# Editing a Minibinder Against a Lyase-Related Enzyme

The surface this binder covers is a stretch of beta strands and their adjoining loops. It offers a phenylalanine, a pair of tyrosines and several aliphatic side chains, with prolines and glutamates in the loops. It belongs to our target, a putative enzyme related to lactoylglutathione lyase, from Actinomycetes.

Target sequence: MMSGTGENTGVRMPTVQAILSTPNFERQRAFYEGLFGAVQTMRYPEQGEVFYAGFTIGDSVLGLVNEPGKDKSPTPGFALSVEVDDVDALLATVEANGGRVLGPPNDMPWGQRVAHVNDPDGNMVNLTSGGSEGQGLAG

Starting binder, 63 residues: QLSILTWKEALEKMEGMSEIIREGMKEMIMDQFGVEEPDPDTEFDFGKAPDPLILAILYKYLN

Predicted starting complex, target first:
Amino acid sequence: MMSGTGENTGVRMPTVQAILSTPNFERQRAFYEGLFGAVQTMRYPEQGEVFYAGFTIGDSVLGLVNEPGKDKSPTPGFALSVEVDDVDALLATVEANGGRVLGPPNDMPWGQRVAHVNDPDGNMVNLTSGGSEGQGLAG
Amino acid sequence: QLSILTWKEALEKMEGMSEIIREGMKEMIMDQFGVEEPDPDTEFDFGKAPDPLILAILYKYLN
Repeated sequence: MMSGTGENTGVRMPTVQAILSTPNFERQRAFYEGLFGAVQTMRYPEQGEVFYAGFTIGDSVLGLVNEPGKDKSPTPGFALSVEVDDVDALLATVEANGGRVLGPPNDMPWGQRVAHVNDPDGNMVNLTSGGSEGQGLAG
Repeated sequence: QLSILTWKEALEKMEGMSEIIREGMKEMIMDQFGVEEPDPDTEFDFGKAPDPLILAILYKYLN
């Protein structure tokens, strides 16, 4: 957006970024790196145990805050939903990456395939594929 | 609103936090504001942290 007139000519599209606190940074990192190809972009401090690290997953950003020794329960009513190329292929590797499979994948009526998992802290993470062609509207 | 805090005041707000949090926060602040070895009276305007995700972290722990 470029405006020299003083009128509101810009369109701003907000984005959502997730920050997860975790009692076990290494286990969470291994899950998101192994399952989704998360790439660490920065950390604090540079040496020693991590307090905070930032990651990218595709075009999205994920932050992890390391708080060892704190009990962490999953947040009710919240889930990350991650669109992936092949739900079944990733589902087969969830436990090797420290997660937990919650059930078999399901085909939705509009063509989307969905599976439900937990990350190592017990947070809900849904794997989805397909559906962008069908929009999910049944008419 | 975040306030301007001295280094001493920031360290006092971190008392009782784990060593990981305190050490990470100190380095985060020094890096964001470009200050090495701050004196206790060095002032930081935390609302001007340049990285917006870091600003959110500083707000959570120092407010």

Every structure and binding outcome here comes from calculation, not measurement.

At the start, the binder's second and third helices lie against the target's aromatic Tyr44, Phe51 and Tyr52. Each candidate is made from the best design so far and compared with it.

## Candidate 1: Ile20 to Met

What happens when a branched side chain in helix 2 becomes longer and more flexible?

Result: The edit is predicted to improve binding and is carried forward. Ile20 rests against target Glu49, Phe51 and Pro68; methionine keeps these partners and adds Val50 and Asn66, probably through its longer reach. Binder Glu23 also gains contact with target Pro45.

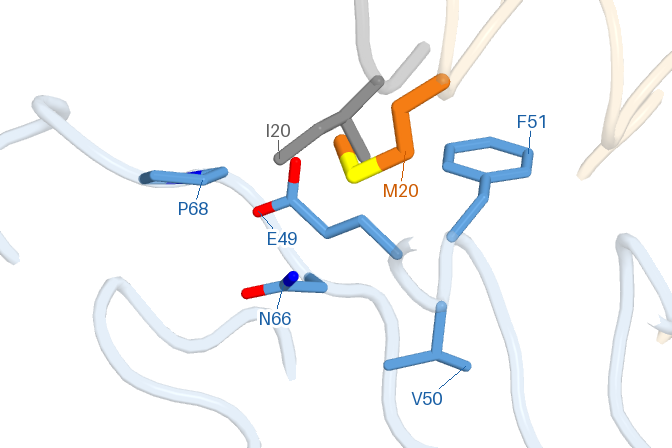
Ile20 to Met, with the old side chain gray, the new one orange, and target Glu49, Val50, Phe51, Asn66 and Pro68 blue. Each close-up shows one of several predicted models, with close polar atoms joined by dashes; some don't hold up in repeat predictions, and the text doesn't count them.

## Candidate 2: Glu27 to Met, Asp51 to Val, Leu53 to Ser

What if two acids turn hydrophobic while a helix 3 leucine turns small and polar?

Result: The calculation strongly disfavors this candidate. Before, Glu27 lies against target Pro45 and hydrogen-bonds to the Glu46 backbone, Leu53 covers target Gln17 and Ile19, and loop residue Asp51 has no lasting partner. Afterward, the binder cannot be placed reliably, and no single edit can be blamed.

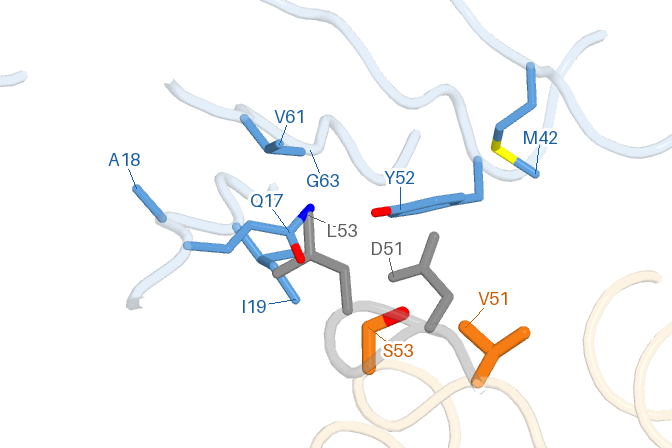
Leu53 to Ser and Asp51 to Val, with target Gln17, Ile19 and Met42.

## Candidate 3: Met28 to Val, Gln32 to Ile, Leu53 to Thr

How do helices 2 and 3 respond to beta-branched residues?

Result: This is a large predicted loss. Met28 ordinarily spans target Tyr44, Phe51 and Tyr52, Gln32 grazes Tyr44, and Leu53 meets target Gln17 and Ile19. The variant has no dependable bound structure, though shorter reach and the lower helix propensity of these residues are plausible causes.

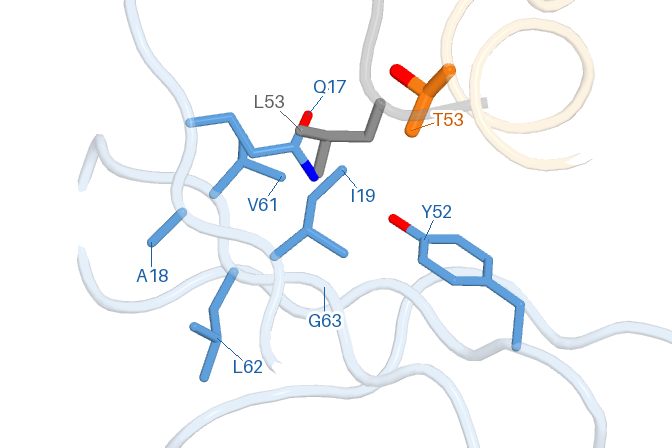
Leu53 to Thr, with target Gln17, Ile19 and Val61.

## Candidate 4: Gly24 to Val, Met28 to Phe, Leu53 to Ser

What comes of adding bulk to helix 2 while trimming helix 3?

Result: Binding is predicted to be severely impaired. Gly24 sits just within reach of target Tyr44, Pro45 and Phe51, so valine might crowd them, as might a rigid ring replacing Met28. Serine also gives up leucine's hydrophobic surface. With the binder's position uncertain, these remain guesses.

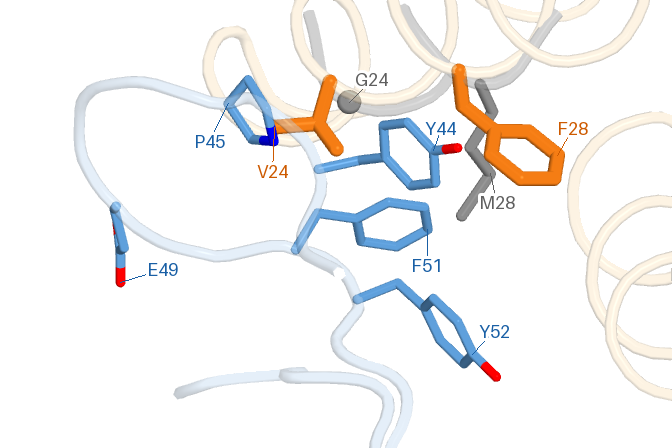
Met28 to Phe and Gly24 to Val, laid onto the earlier pose, with target Tyr44, Pro45, Phe51 and Tyr52.

## Candidate 5: Met20 to Val, Glu23 to Ser, Gly24 to Asn

Suppose two helix 2 side chains shrink and the glycine gains an amide: what follows?

Result: A large predicted loss follows, with no trustworthy bound arrangement. Valine probably cannot match methionine's reach to target Val50 and Asn66, and serine may lose the contact with target Pro45. Gly24 again changes in company, so its own importance is unresolved.

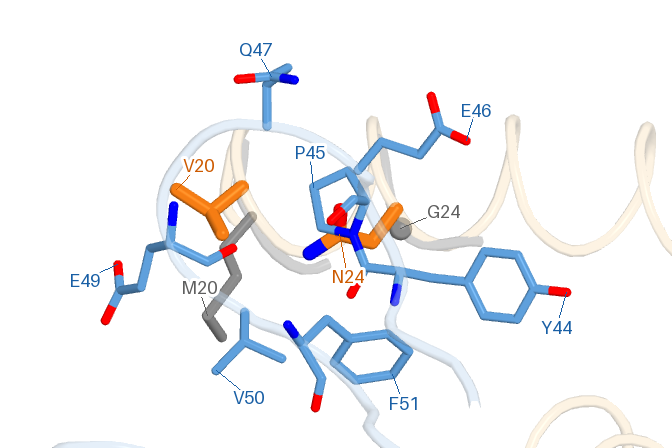
Met20 to Val and Gly24 to Asn, overlaid on the earlier pose, with target Pro45, Glu49, Val50 and Phe51.

## Candidate 6: Ile57 to Ala

What does reducing one helix 3 side chain to a methyl group do?

Result: The edit is disfavored by the calculation. Ile57 nestles against target Phe51, Tyr52 and Val65, whereas the alanine variant finds no clear placement. Alanine likely leaves a hollow over this hydrophobic patch.

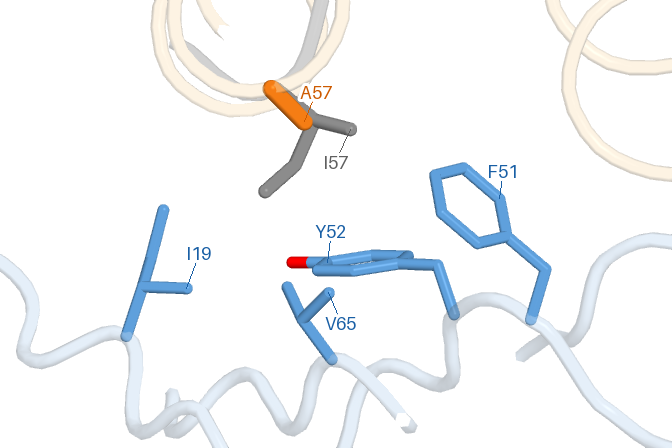
Ile57 to Ala, with target Ile19, Phe51, Tyr52 and Val65.

## Candidate 7: Leu53 to Met, Ile57 to Val, Lys60 to Arg

How does helix 3 fare when three side chains change shape but keep their chemical class?

Result: The set brings a predicted gain, and all three edits are kept. Met53 retains target Gln17 and Ile19 and extends to Val61 and Leu62. Val57 stays on target Phe51 and Tyr52, trading Val65 for Ile19. Arg60 preserves lysine's salt bridge to target Glu67 and adds a hydrogen bond to Ser21, as its many donor groups allow. The added reach may explain the gain, but the credit cannot be divided.

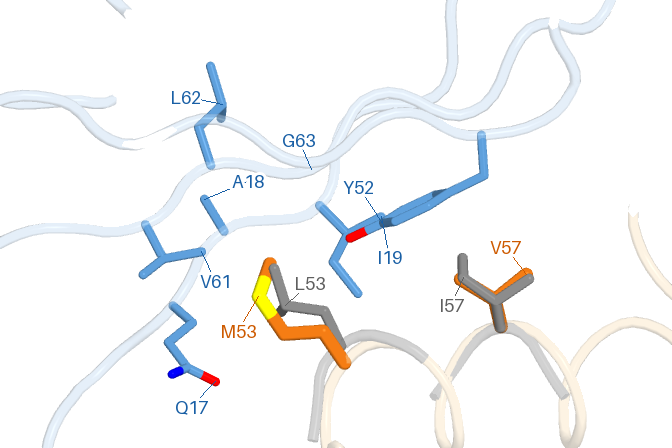
Leu53 to Met and Ile57 to Val, with target Gln17, Ile19, Tyr52, Val61 and Leu62.

## Candidate 8: Ile54 to Val

Does one carbon matter at this helix 3 position?

Result: Predicted binding is essentially unchanged, and Ile54 stays. Isoleucine presses on target Tyr44 and Tyr52, while valine only brushes them and Met42. Somewhat looser packing seems tolerable here.

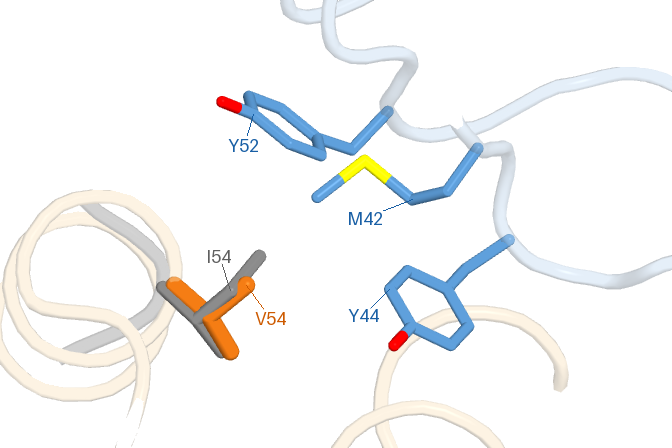
Ile54 to Val, with target Met42, Tyr44 and Tyr52.

## Candidate 9: Gly24 to Ala, Met28 to Gln, Ile54 to Glu

What about a methyl and an amide in helix 2, with an acid in helix 3?

Result: The combination is heavily disfavored by the calculation. Met28 and Ile54 both cover target Tyr44 and Tyr52, and burying polar or charged groups there would probably be costly. The variant yields no reliable complex in which to check this.

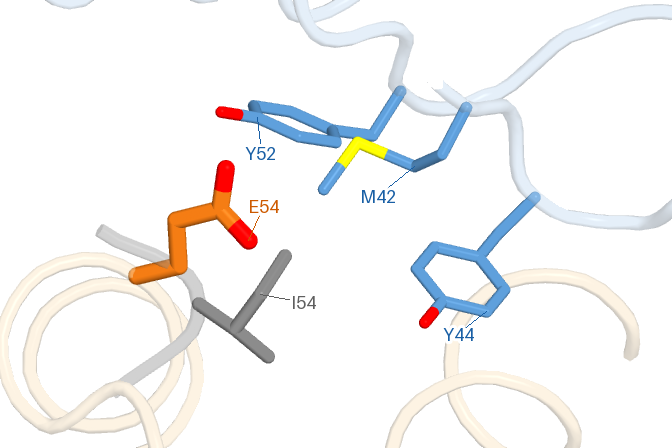
Ile54 to Glu, superimposed on the earlier pose, with target Met42, Tyr44 and Tyr52.

## Candidate 10: Met20 to Phe, Met28 to Trp, Asp31 to Phe

How does an aromatic surface receive three new aromatic side chains on helix 2?

Result: The predicted loss is large, and the binding geometry becomes uncertain. Phenylalanine cannot supply the hydrogen bond from binder Asp31 to target Tyr44, and stiff rings may fit around target Phe51 less readily than the pliable methionines do.

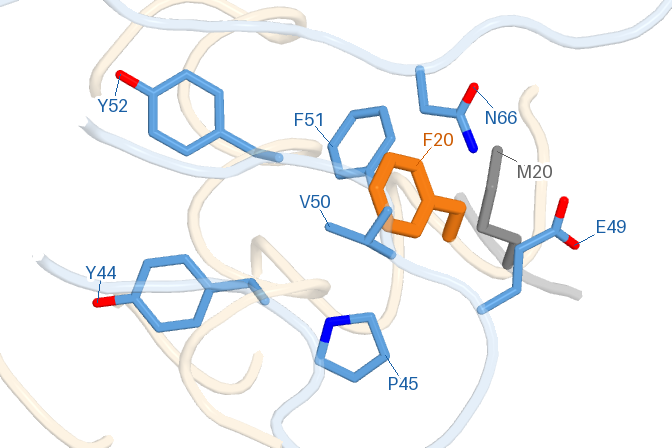
Met20 to Phe, laid onto the earlier pose, with target Glu49, Val50, Phe51 and Asn66.

## Candidate 11: Tyr61 to Ser

What if this helix 3 residue keeps a hydroxyl but has no ring?

Result: The edit is predicted to impair binding sharply. Tyr61 lies against target Phe51 and Val65 and hydrogen-bonds to Glu67. With serine, no convincing complex emerges; it is probably too short for either job.

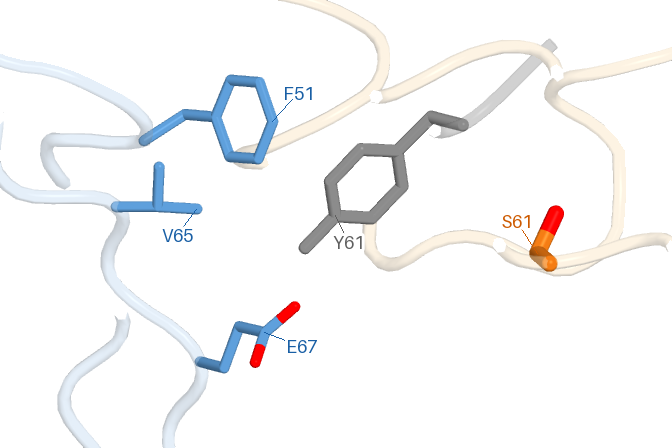
Tyr61 to Ser, overlaid on the earlier pose, with target Phe51, Val65 and Glu67.

## Candidate 12: Ser3 to Gly, Ile21 to Gln, Tyr59 to Glu

Where do a loop glycine, a helix 2 amide and a helix 3 acid take us?

Result: The calculation favors this candidate, which becomes the best design so far. Gln21 leans on target Phe51 just as isoleucine does, and binder positions 3 and 59 have no persistent target partner before or after. Binder Met20 even loses target Asn66. The contacts do not explain this gain.

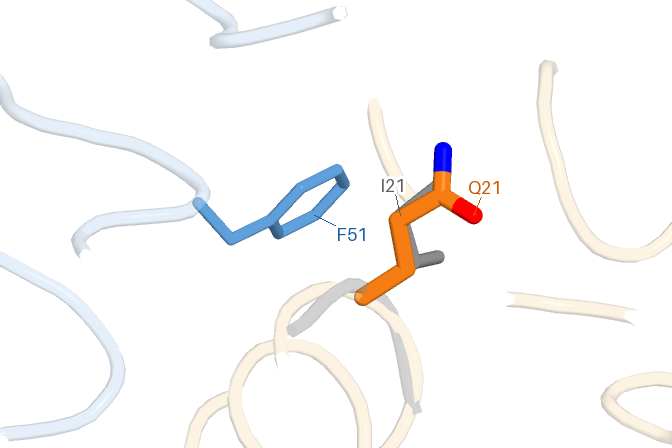
Ile21 to Gln, with target Phe51.

## Candidate 13: Asp51 to Asn

What is the effect of neutralizing an acid in a binder loop?

Result: The calculation shows no real preference, so Asp51 remains. Either side chain only skims target Met42, suggesting that the charge matters little. Binder Ile54 picks up contact with Met42, without evident benefit.

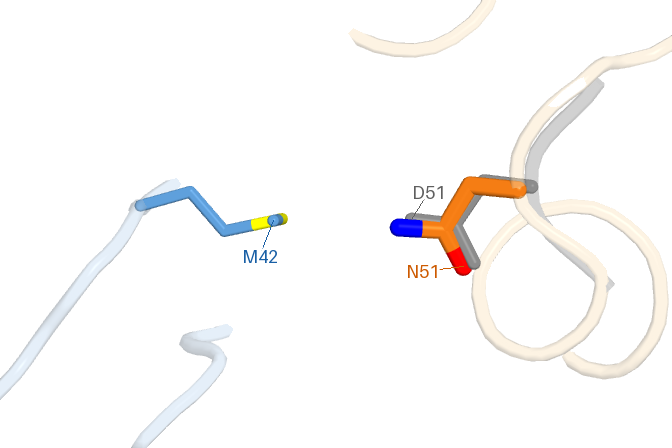
Asp51 to Asn, with target Met42.

## Candidate 14: Met53 to Tyr

How does a hydroxyl-bearing ring compare with a flexible chain in helix 3?

Result: Tyrosine brings a large predicted loss. It keeps target Gln17 and forms a hydrogen bond to Thr15, but gives up Ile19, Val61 and Leu62. The new bond apparently cannot repay the lost hydrophobic packing.

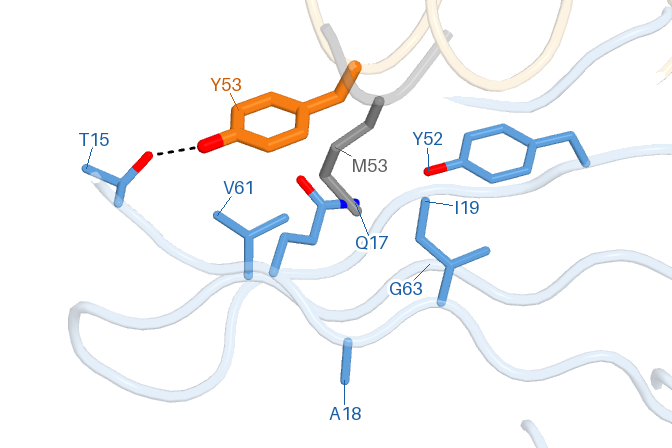
Met53 to Tyr, with target Thr15, Gln17, Ile19 and Val61.

## Candidate 15: Gln1 to His

What does an imidazole do at the binder's first residue?

Result: Predicted binding holds about level, and the edit is not kept. Neither residue makes sustained contact with the target from this loop, which probably explains the indifference.

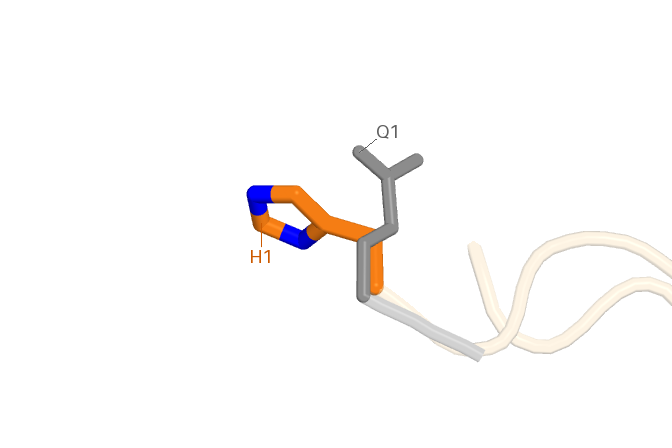
Gln1 to His, with no target residue near enough to draw.

## Candidate 16: Met53 to Gln

What if this helix 3 side chain keeps roughly its length but becomes polar?

Result: Glutamine is predicted to impair binding, so Met53 stays. The amide side chain still meets target Gln17 and Ile19, and it both touches and hydrogen-bonds to Tyr52, but Val61 and Leu62 are lost. As with tyrosine, a polar bond seems a poor exchange for nonpolar contact.

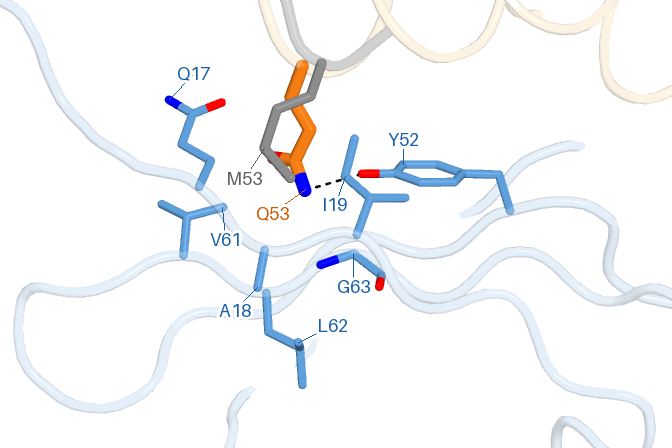
Met53 to Gln, with target Gln17, Ile19, Tyr52, Val61 and Leu62.

## The final design and what the target wants

Candidate 12 is the best overall, strongly favored by the calculation over the start and with a confidently modelled interface. It carries Ser3 to Gly, Ile20 to Met, Ile21 to Gln, Leu53 to Met, Ile57 to Val, Tyr59 to Glu and Lys60 to Arg.

Final sequence: QLGILTWKEALEKMEGMSEMQREGMKEMIMDQFGVEEPDPDTEFDFGKAPDPMILAVLERYLN

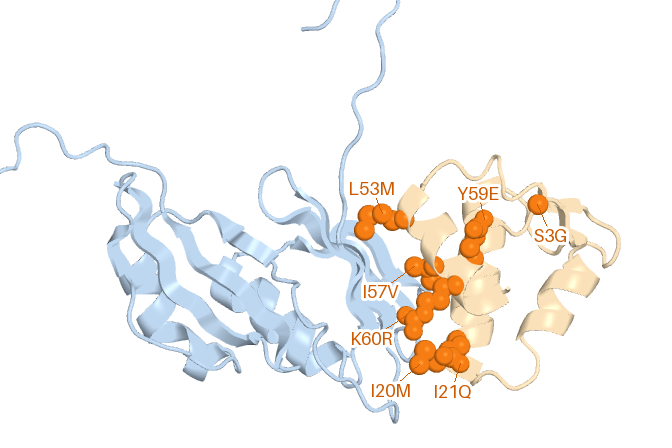
The final complex, with the target pale blue, the binder pale orange and side chains that differ from the start as orange spheres.

The predictions favor a largely nonpolar cover over target Tyr44, Phe51 and Tyr52: flexible methionines at binder positions 20 and 28, isoleucine or valine at 54 and 57, and tyrosine at 61. At binder position 53 they favor an aliphatic chain, with methionine reaching across target Ile19, Val61 and Leu62. Around this core, the favored design pairs binder Glu27 with the target's Glu46 backbone, Asp31 with target Tyr44, and Arg60 with target Ser21 and Glu67, though none of these is tested alone.

The predictions argue against shrinking binder position 57 to alanine or 61 to serine, and against trading packing at 53 for a hydrogen bond. Replacing Gly24 or Met28, or putting a charge at 54, also looks risky, although that evidence comes only from combined edits.